# Fitting a nanobody loop to KaiB

A lysine projects from a helix of KaiB, a circadian clock protein, here from an Anaerolineae bacterium. Nearby lie an acidic loop and an exposed strand edge, and a nanobody reaches all three with its CDR3 loop. Every structure and binding outcome below comes from computer models, not measurements.

Target sequence: MSMNEPYRSETNYILRLFVAGDERNSYLAKINLKHICDNYLNGRHQLEVIDVLENVEAAVRNHVLVTPMLVLVAPRPEVTIIGNLSNTQRVLDALRLNG

Starting nanobody: QVQLVESGGGLVQAGGSLRLSCAASGRTSGLYDVGWFRQAQGKEREFVATIRLSSGKTYYTNSVKGRFTISRDDATNTVYLQMNSLKPEDTAIYYCAAALWRYTTPPTKEEDYNYWGQGTQVTVSS

Predicted structure:
């Protein structure tokens, strides 16, 4: 039995999720992103959640026109995903997660 | 991968005090916020207080400001809720919760939290 080493899975993902208060799709994006992080990232992520209703300057600075919006900041290239993240495979593909 | 266990609940007379504890175990180094929620019989679970572990900064719902204090002891991975001047309206099951994600504003919603305890009952008699 050969041991297959490792572990491109050591990559740490830096993510930002832009949400808007109690918006239903923002709520769903948080729920769906929890599922993705728990099942496919295994703690290999750092995620910041930014409520644009409480931080207008961050929304402007990041060109946030639609919420929810998920941004993969690292590894490069940067990717933006809009919507409630309900299609798991599409999110995984956009994040370039081997699956 | 993180377990939260609440303790310290019980029966107390109005005007009294009670201290709740939330002991965290497992992979706790990645947590950003620990908070308390409560659920009275027949009502939705509501936010009470939260503490940002990195800074010690606290945030409270209006009905408990000045009466409740959230604090932490990093040596024991424990967060406390000191409840003073208790009222019958404070009667509820109190839940500890922990957030794995960094929120730029205080996380006051249930969906902001990734891990939950099983709850401890607080009953305030008149």
């Amino acid at each position: 039995m050969s041991m297959n080493e490792p572990y491109r899975s050591e990559t740490n993902y830096i993510l930002r999720l832009f949400v808007a208060g109690d918006e239903r799709n923002s709520y769903l994006a948080k729920i769906n992103l929890k599922h993705i992080c728990d099942n496919y990232l295994n703690g290999r992520h750092q995620l910041e959640v930014i409520d644009v209703l409480e931080n207008v300057e961050a929304a402007v600075r990041n060109h946030v026109l639609v919420t929810p919006m998920l941004v993969l900041v690292a590894p490069r290239p940067e990717v933006t995903i809009i919507g409630n993240l309900s299609n798991t495979q599409r999110v995984l593909d956009a994040l370039r997660l081997n699956g | 991968q993180v377990q939260l266990v609440e303790s310290g609940g019980g029966l107390v007379q109005a005007g009294g005090s009670l201290r709740l504890s939330c002991a965290a175990s497992g992979r706790t180094s990645g947590l950003y916020d620990v908070g308390w929620f409560r659920q009275a019989q027949g009502k939705e679970r509501e936010f009470v207080a939260t503490i940002r572990l990195s800074s010690g900064k606290t945030y409270y719902t209006n009905s408990v400001k000045g009466r409740f204090t959230i604090s932490r002891d990093d040596a024991t991975n424990t967060v406390y809720l000191q409840m003073n001047s208790l009222k019958p309206e404070d009667t509820a099951i109190y839940y500890c919760a922990a957030a794995l994600w960094r929120y730029t504003t205080p996380p006051t919603k249930e969906e902001d939290y990734n891990y939950w305890g099983q709850g401890t009952q607080v009953t305030v008699s008149s």

Numbering runs sequentially along each chain rather than by an antibody scheme. Residues above 100 are the binder's, and all others named are the target's. Each mutant is built on and compared with the incumbent, the best design so far.

## The helix face and the strand edge

Mutant 1 carries D112E. The binder's D112 forms a salt bridge with the target's K30, that projecting lysine. Is this variant predicted to bind more strongly or more weakly than the incumbent?

Result: More weakly. E112 keeps the bridge and E111 also pairs with K30, but W101 loses touch with V49. The longer acid may nudge the loop out of its fit.

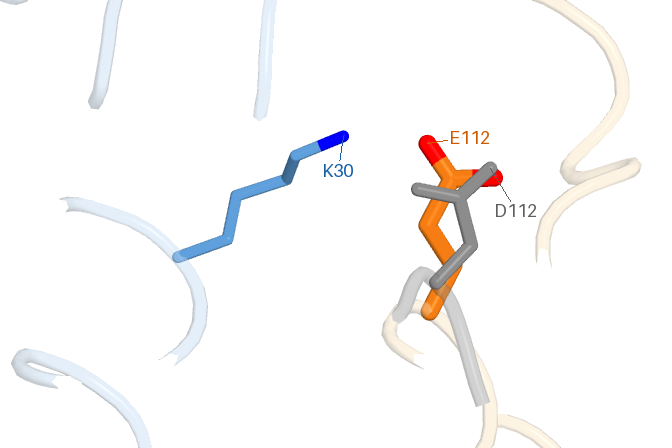
The D112E swap beside target K30, with the old side chain gray, the new one orange and target residues blue. Throughout, dashed lines are the polar contacts of just the one model drawn; only those that persist from model to model count as bonds in the text.

Mutant 2 carries W101N. W101 rests against the target's L33, K34, C37, L47 and V49 and hydrogen-bonds to H45. Is the binder expected to bind better with this swap?

Result: No, worse. N101 reaches only L47, and the binder shifts on the target. A small polar side chain probably cannot fill the largely hydrophobic space between helix and strand.

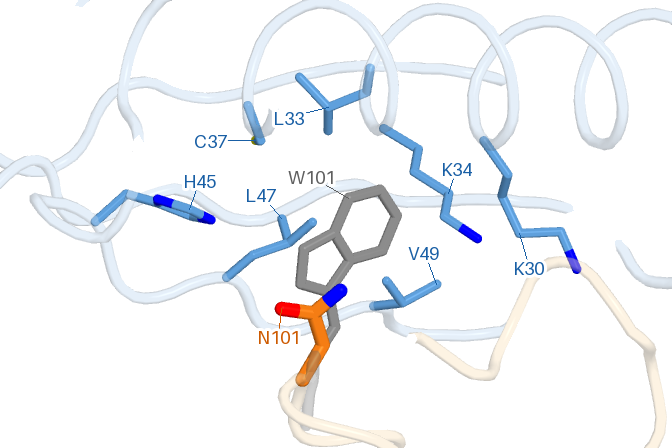
W101N among target K30, L33, K34, C37, H45, L47 and V49.

Mutant 3 carries R102Y. R102 makes backbone hydrogen bonds with the target's L47 and V49 and a salt bridge with E48. Does the swap raise predicted binding?

Result: It lowers it sharply. The model finds no reliable placement for the binder, so new contacts cannot be read. Losing the positive charge beside E48 may contribute.

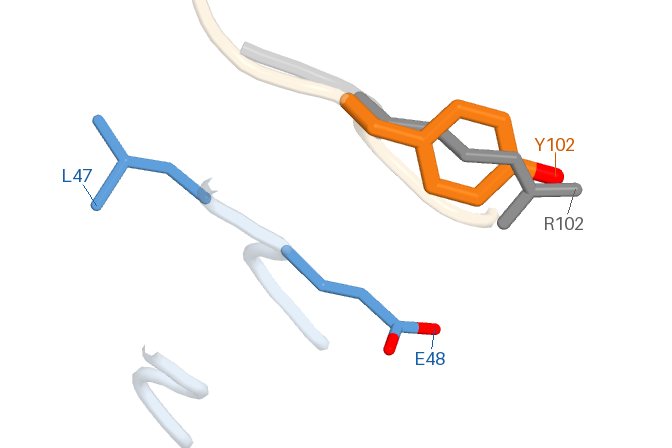
R102Y near target L47 and E48.

Mutant 4 combines Y103W and K109H. Y103 touches the target's V49, while K109 forms a salt bridge with D22 and lies near the like-charged K30. If both swaps go in, does predicted binding go down?

Result: Yes, it drops. W103 touches K30 as well as V49, and H109 hydrogen-bonds to D22. E111 gains contacts with K30 and I31, but W101 loses V49. Either the bulkier ring or the lost bridge could be responsible.

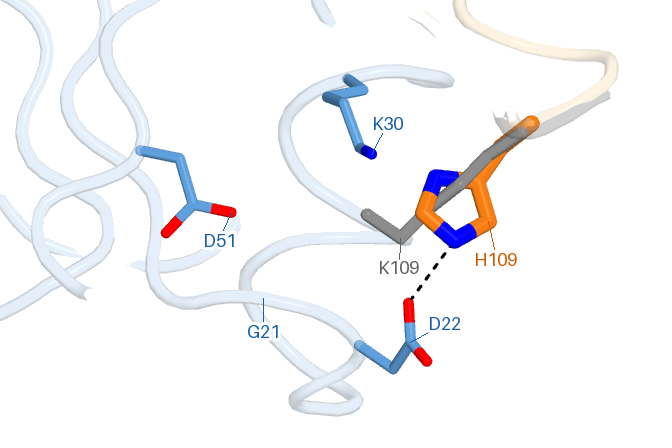
K109H with target G21, D22, K30 and D51.

Mutant 5 carries Y103F, removing the hydroxyl from the ring that lies against the target's V49. Does this strengthen or weaken the modelled complex?

Result: Neither, and the starting design remains the incumbent. F103 still touches V49, which suggests that the ring makes the useful contact and the hydroxyl adds little.

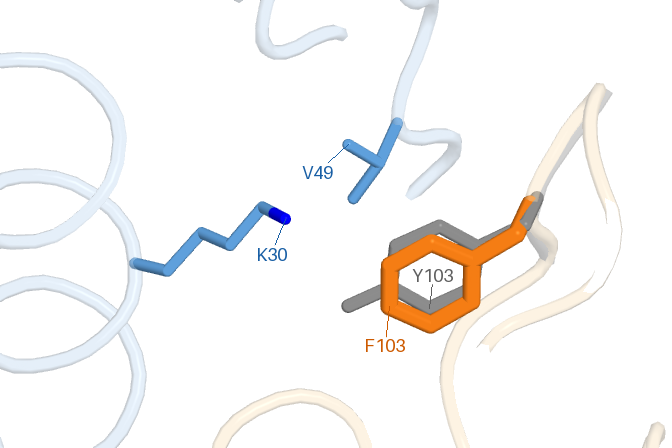
Y103F beside target K30 and V49.

## Along the strand and beside the acidic loop

Mutant 6 carries T105P. T105 leans on the target's E54, just beyond the strand. What is the predicted binding outcome?

Result: An improvement, and this mutant becomes the incumbent. P105 still touches E54, T104 adds a backbone hydrogen bond with D51, and E111 forms a bridge to K30. Meanwhile W101 loses L33 and V49, and R102 touches E48 without a salt bridge. Proline restricts the backbone and may hold the loop in a shape that pairs further along the strand.

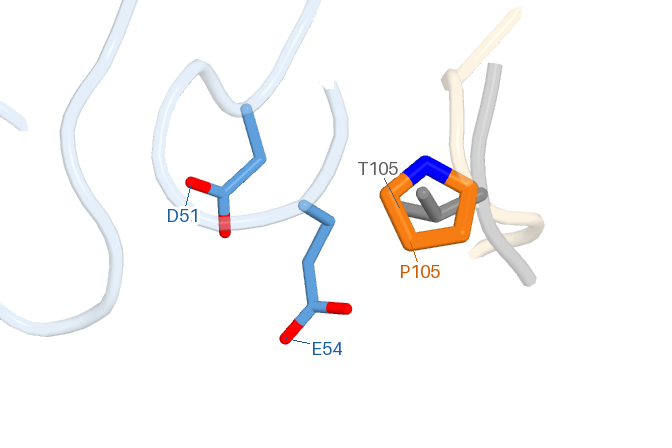
T105P with target D51 and E54.

Mutant 7 carries R102I. R102 now lies against the target's E48, its backbone still bonded to L47 and V49. Is this variant expected to be a stronger or a weaker binder?

Result: A much weaker one. I102 keeps those contacts, although W101 loses its hydrogen bond to H45. The contacts hardly explain so large a fall. Arginine's charge may matter near E48 even without a steady bridge.

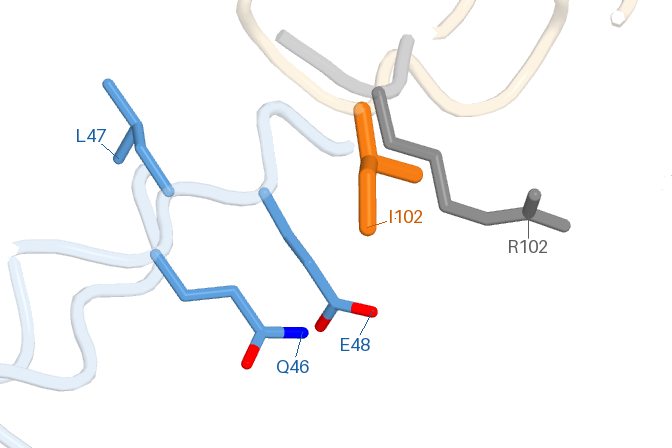
R102I beside target Q46, L47 and E48.

Mutant 8 carries K109S, at the lysine that forms a salt bridge with the target's D22. Does the binder bind better in the prediction?

Result: No, worse. S109 makes no lasting contact with the target, and new contacts from E111 to I31 and from Y113 to K34 do not compensate. Serine is probably too short to reach D22.

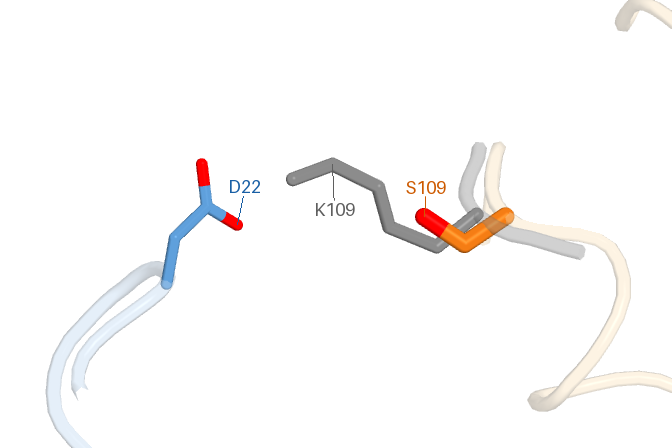
K109S near target D22.

Mutant 9 carries K109H alone, replacing the same partner of the target's D22. Does this raise predicted binding?

Result: It doesn't; binding is about flat, and the incumbent stays. H109 hydrogen-bonds to D22, R102 regains its bridge to E48, and the I31 and K34 contacts of mutant 8 recur. A hydrogen bond to D22 seems enough to hold level. That casts suspicion on Y103W in mutant 4, though that mutant lacked P105.

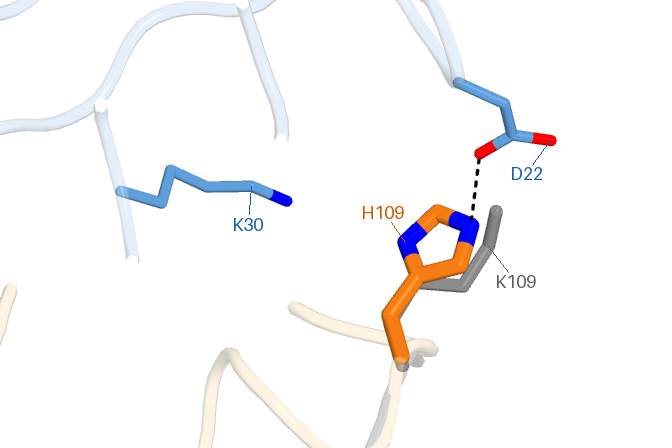
K109H with target D22 and K30.

## The strand pairing and the loop's return

Mutant 10 combines R102F and T104I. R102 touches the target's E48 and pairs with the backbone of L47 and V49, while T104 pairs with that of V49 and D51. With both swaps, does predicted binding go down?

Result: Yes, steeply. The backbone bonds survive, F102 touches E48, and I104 adds contact with I50. W101 regains L33 and V49 but loses its bond to H45. Losing arginine is the likely cause, given mutants 3 and 7, but T104I is never tested alone.

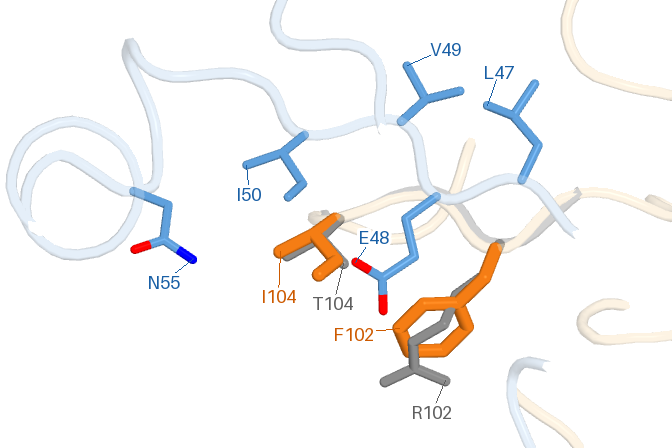
T104I and R102F along target L47, E48, V49, I50 and N55.

Mutant 11 combines R102I and Y113E. R102 lies along the target's L47, E48 and V49, and Y113 only grazes K34. Does the pair strengthen or weaken the modelled complex?

Result: It weakens it greatly. I102 keeps the strand contacts, E113 makes a backbone hydrogen bond to K34, and K109 bonds to the backbone of G21. R102I alone causes a large fall too, so it probably dominates. W101 keeps its bond to H45 here, so losing that bond cannot be the common explanation.

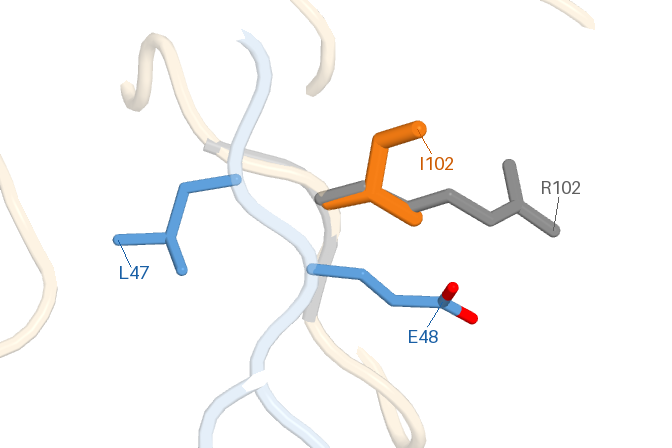
R102I beside target L47 and E48.

Mutant 12 combines R102Y and N114T. R102 holds the same place on the target's strand, and N114 makes only glancing contact with K34. What is the computed binding outcome?

Result: A large reduction. The binder shifts, with Y102 keeping the backbone bonds and touching P6 and E48, while T114 stays marginal. W101 changes contacts as in mutant 10. The fall again points toward position 102, although the effect of N114T is not isolated.

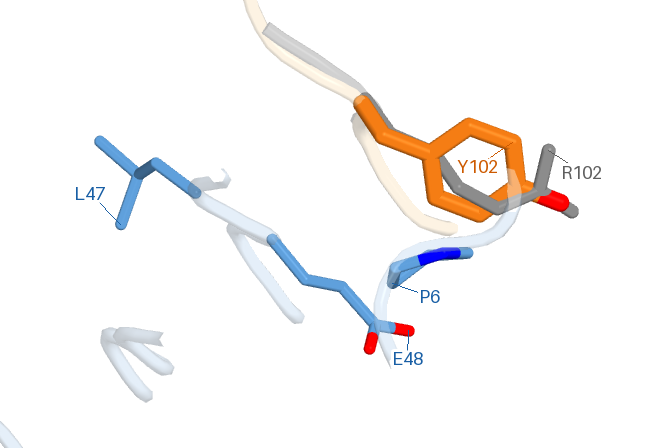
R102Y with target P6, L47 and E48.

Mutant 13 combines R102G and E111W. R102 touches the target's E48 and pairs with the strand. E111 lies against Y27, forms a bridge to K30 and makes a backbone hydrogen bond to K34. Is this variant predicted to be stronger or weaker than the incumbent?

Result: Far weaker. G102 keeps only the backbone bonds. W111 touches Y27 and K30 but loses both polar links. Each swap removes a charge that complements the target, so both may contribute.

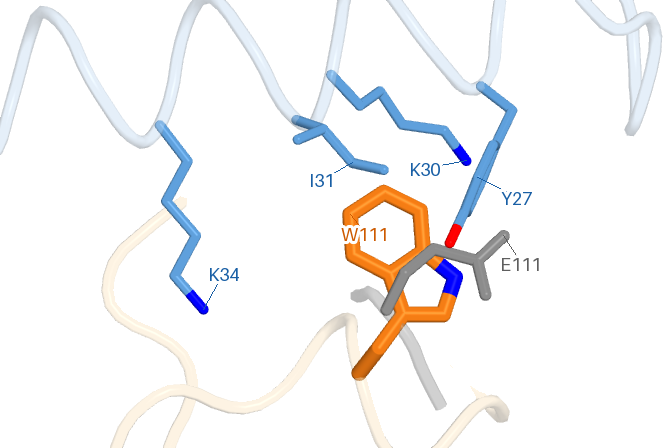
E111W against target Y27, K30, I31 and K34.

## The charged patch and the helix

Mutant 14 combines K109R and D112E. K109 forms a salt bridge with the target's D22, and D112 forms one with K30. Is the binder expected to bind better with both swaps?

Result: Yes, better, and it becomes the incumbent. Both bridges persist, and R109 also touches G21, despite lying near the like-charged K30. E111 adds contact with K30, and the backbone of Y113 bonds to K34. Arginine's broad charged tip may suit the acidic loop. D112E alone lowers predicted binding in the starting design, but the background now includes P105, so neither swap can take sole credit.

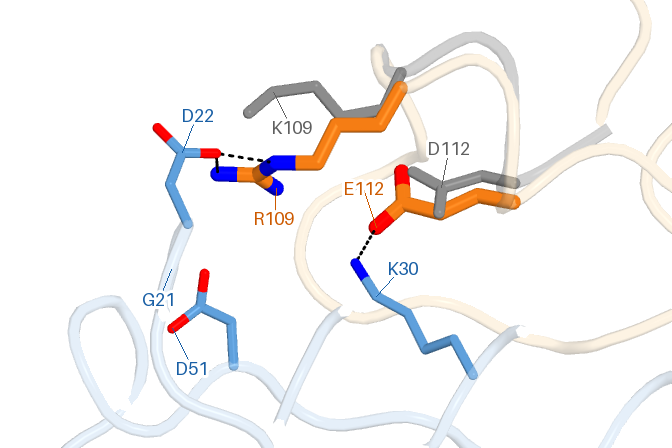
K109R and D112E with target G21, D22, K30 and D51.

Mutant 15 combines W101I and R109S. W101 touches the target's K34, C37 and L47 and bonds to H45, while R109 touches G21 and forms a bridge to D22. Does the pair raise predicted binding?

Result: It lowers it drastically, and no trustworthy arrangement of the complex emerges. Shrinking either position is also unfavorable in mutants 2 and 8, so this mutant probably gives up two anchors at once.

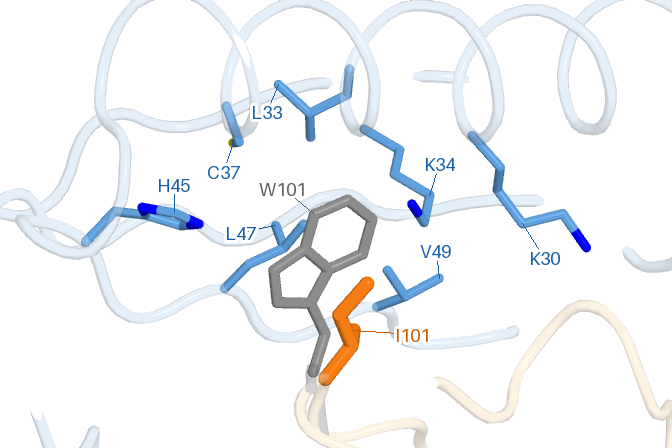
W101I among target K30, L33, K34, C37, H45, L47 and V49.

Mutant 16 carries Y113A. Y113 meets the target through a backbone hydrogen bond to K34. If its ring is removed, does predicted binding go down?

Result: No, it goes up, making this mutant the incumbent. A113 keeps the backbone bond, which needs no ring. The contacts do not explain the gain, though less bulk may let the loop settle more easily.

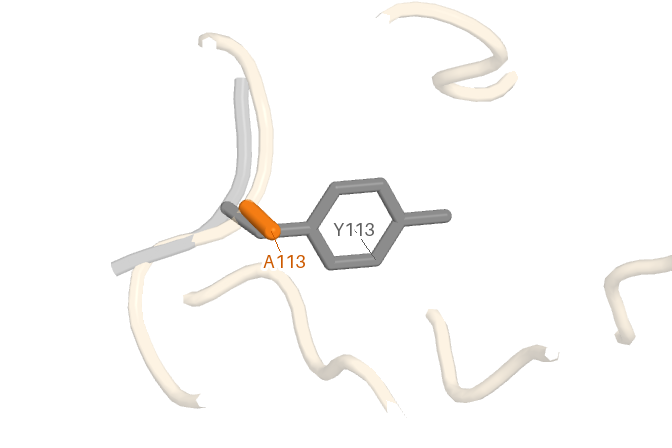
Y113A, with no target residue close enough to be drawn.

## The whole interface

The best design is mutant 16, which carries T105P, K109R, D112E and Y113A. It is predicted to bind far better than the starting nanobody, and its interface is modelled with confidence.

Final nanobody: QVQLVESGGGLVQAGGSLRLSCAASGRTSGLYDVGWFRQAQGKEREFVATIRLSSGKTYYTNSVKGRFTISRDDATNTVYLQMNSLKPEDTAIYYCAAALWRYTPPPTREEEANYWGQGTQVTVSS

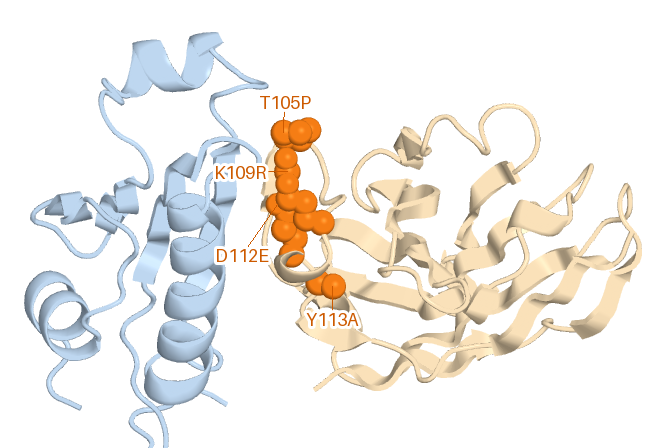
The final complex, with the target pale blue, the binder pale orange and the changed side chains as orange spheres.

The predictions favor tryptophan at binder position 101, between the target's helix and strand, and arginine at 102, beside E48. The backbone from 102 to 104 pairs with L47, V49 and D51, apparently helped by proline at 105. Tyrosine and phenylalanine serve about equally at 103.

Position 109 favors a side chain that reaches D22, and the final arginine forms bridges to both D22 and D51. Acids at 111 and 112 meet K30, though glutamate at 112 is supported only alongside P105 and R109. At 113 the backbone makes the contact, and alanine is preferred to tyrosine.

The predictions argue against shrinking W101, putting serine at 109 and, above all, replacing R102. Every mutant lacking that arginine has far weaker predicted binding, even when its backbone pairing survives.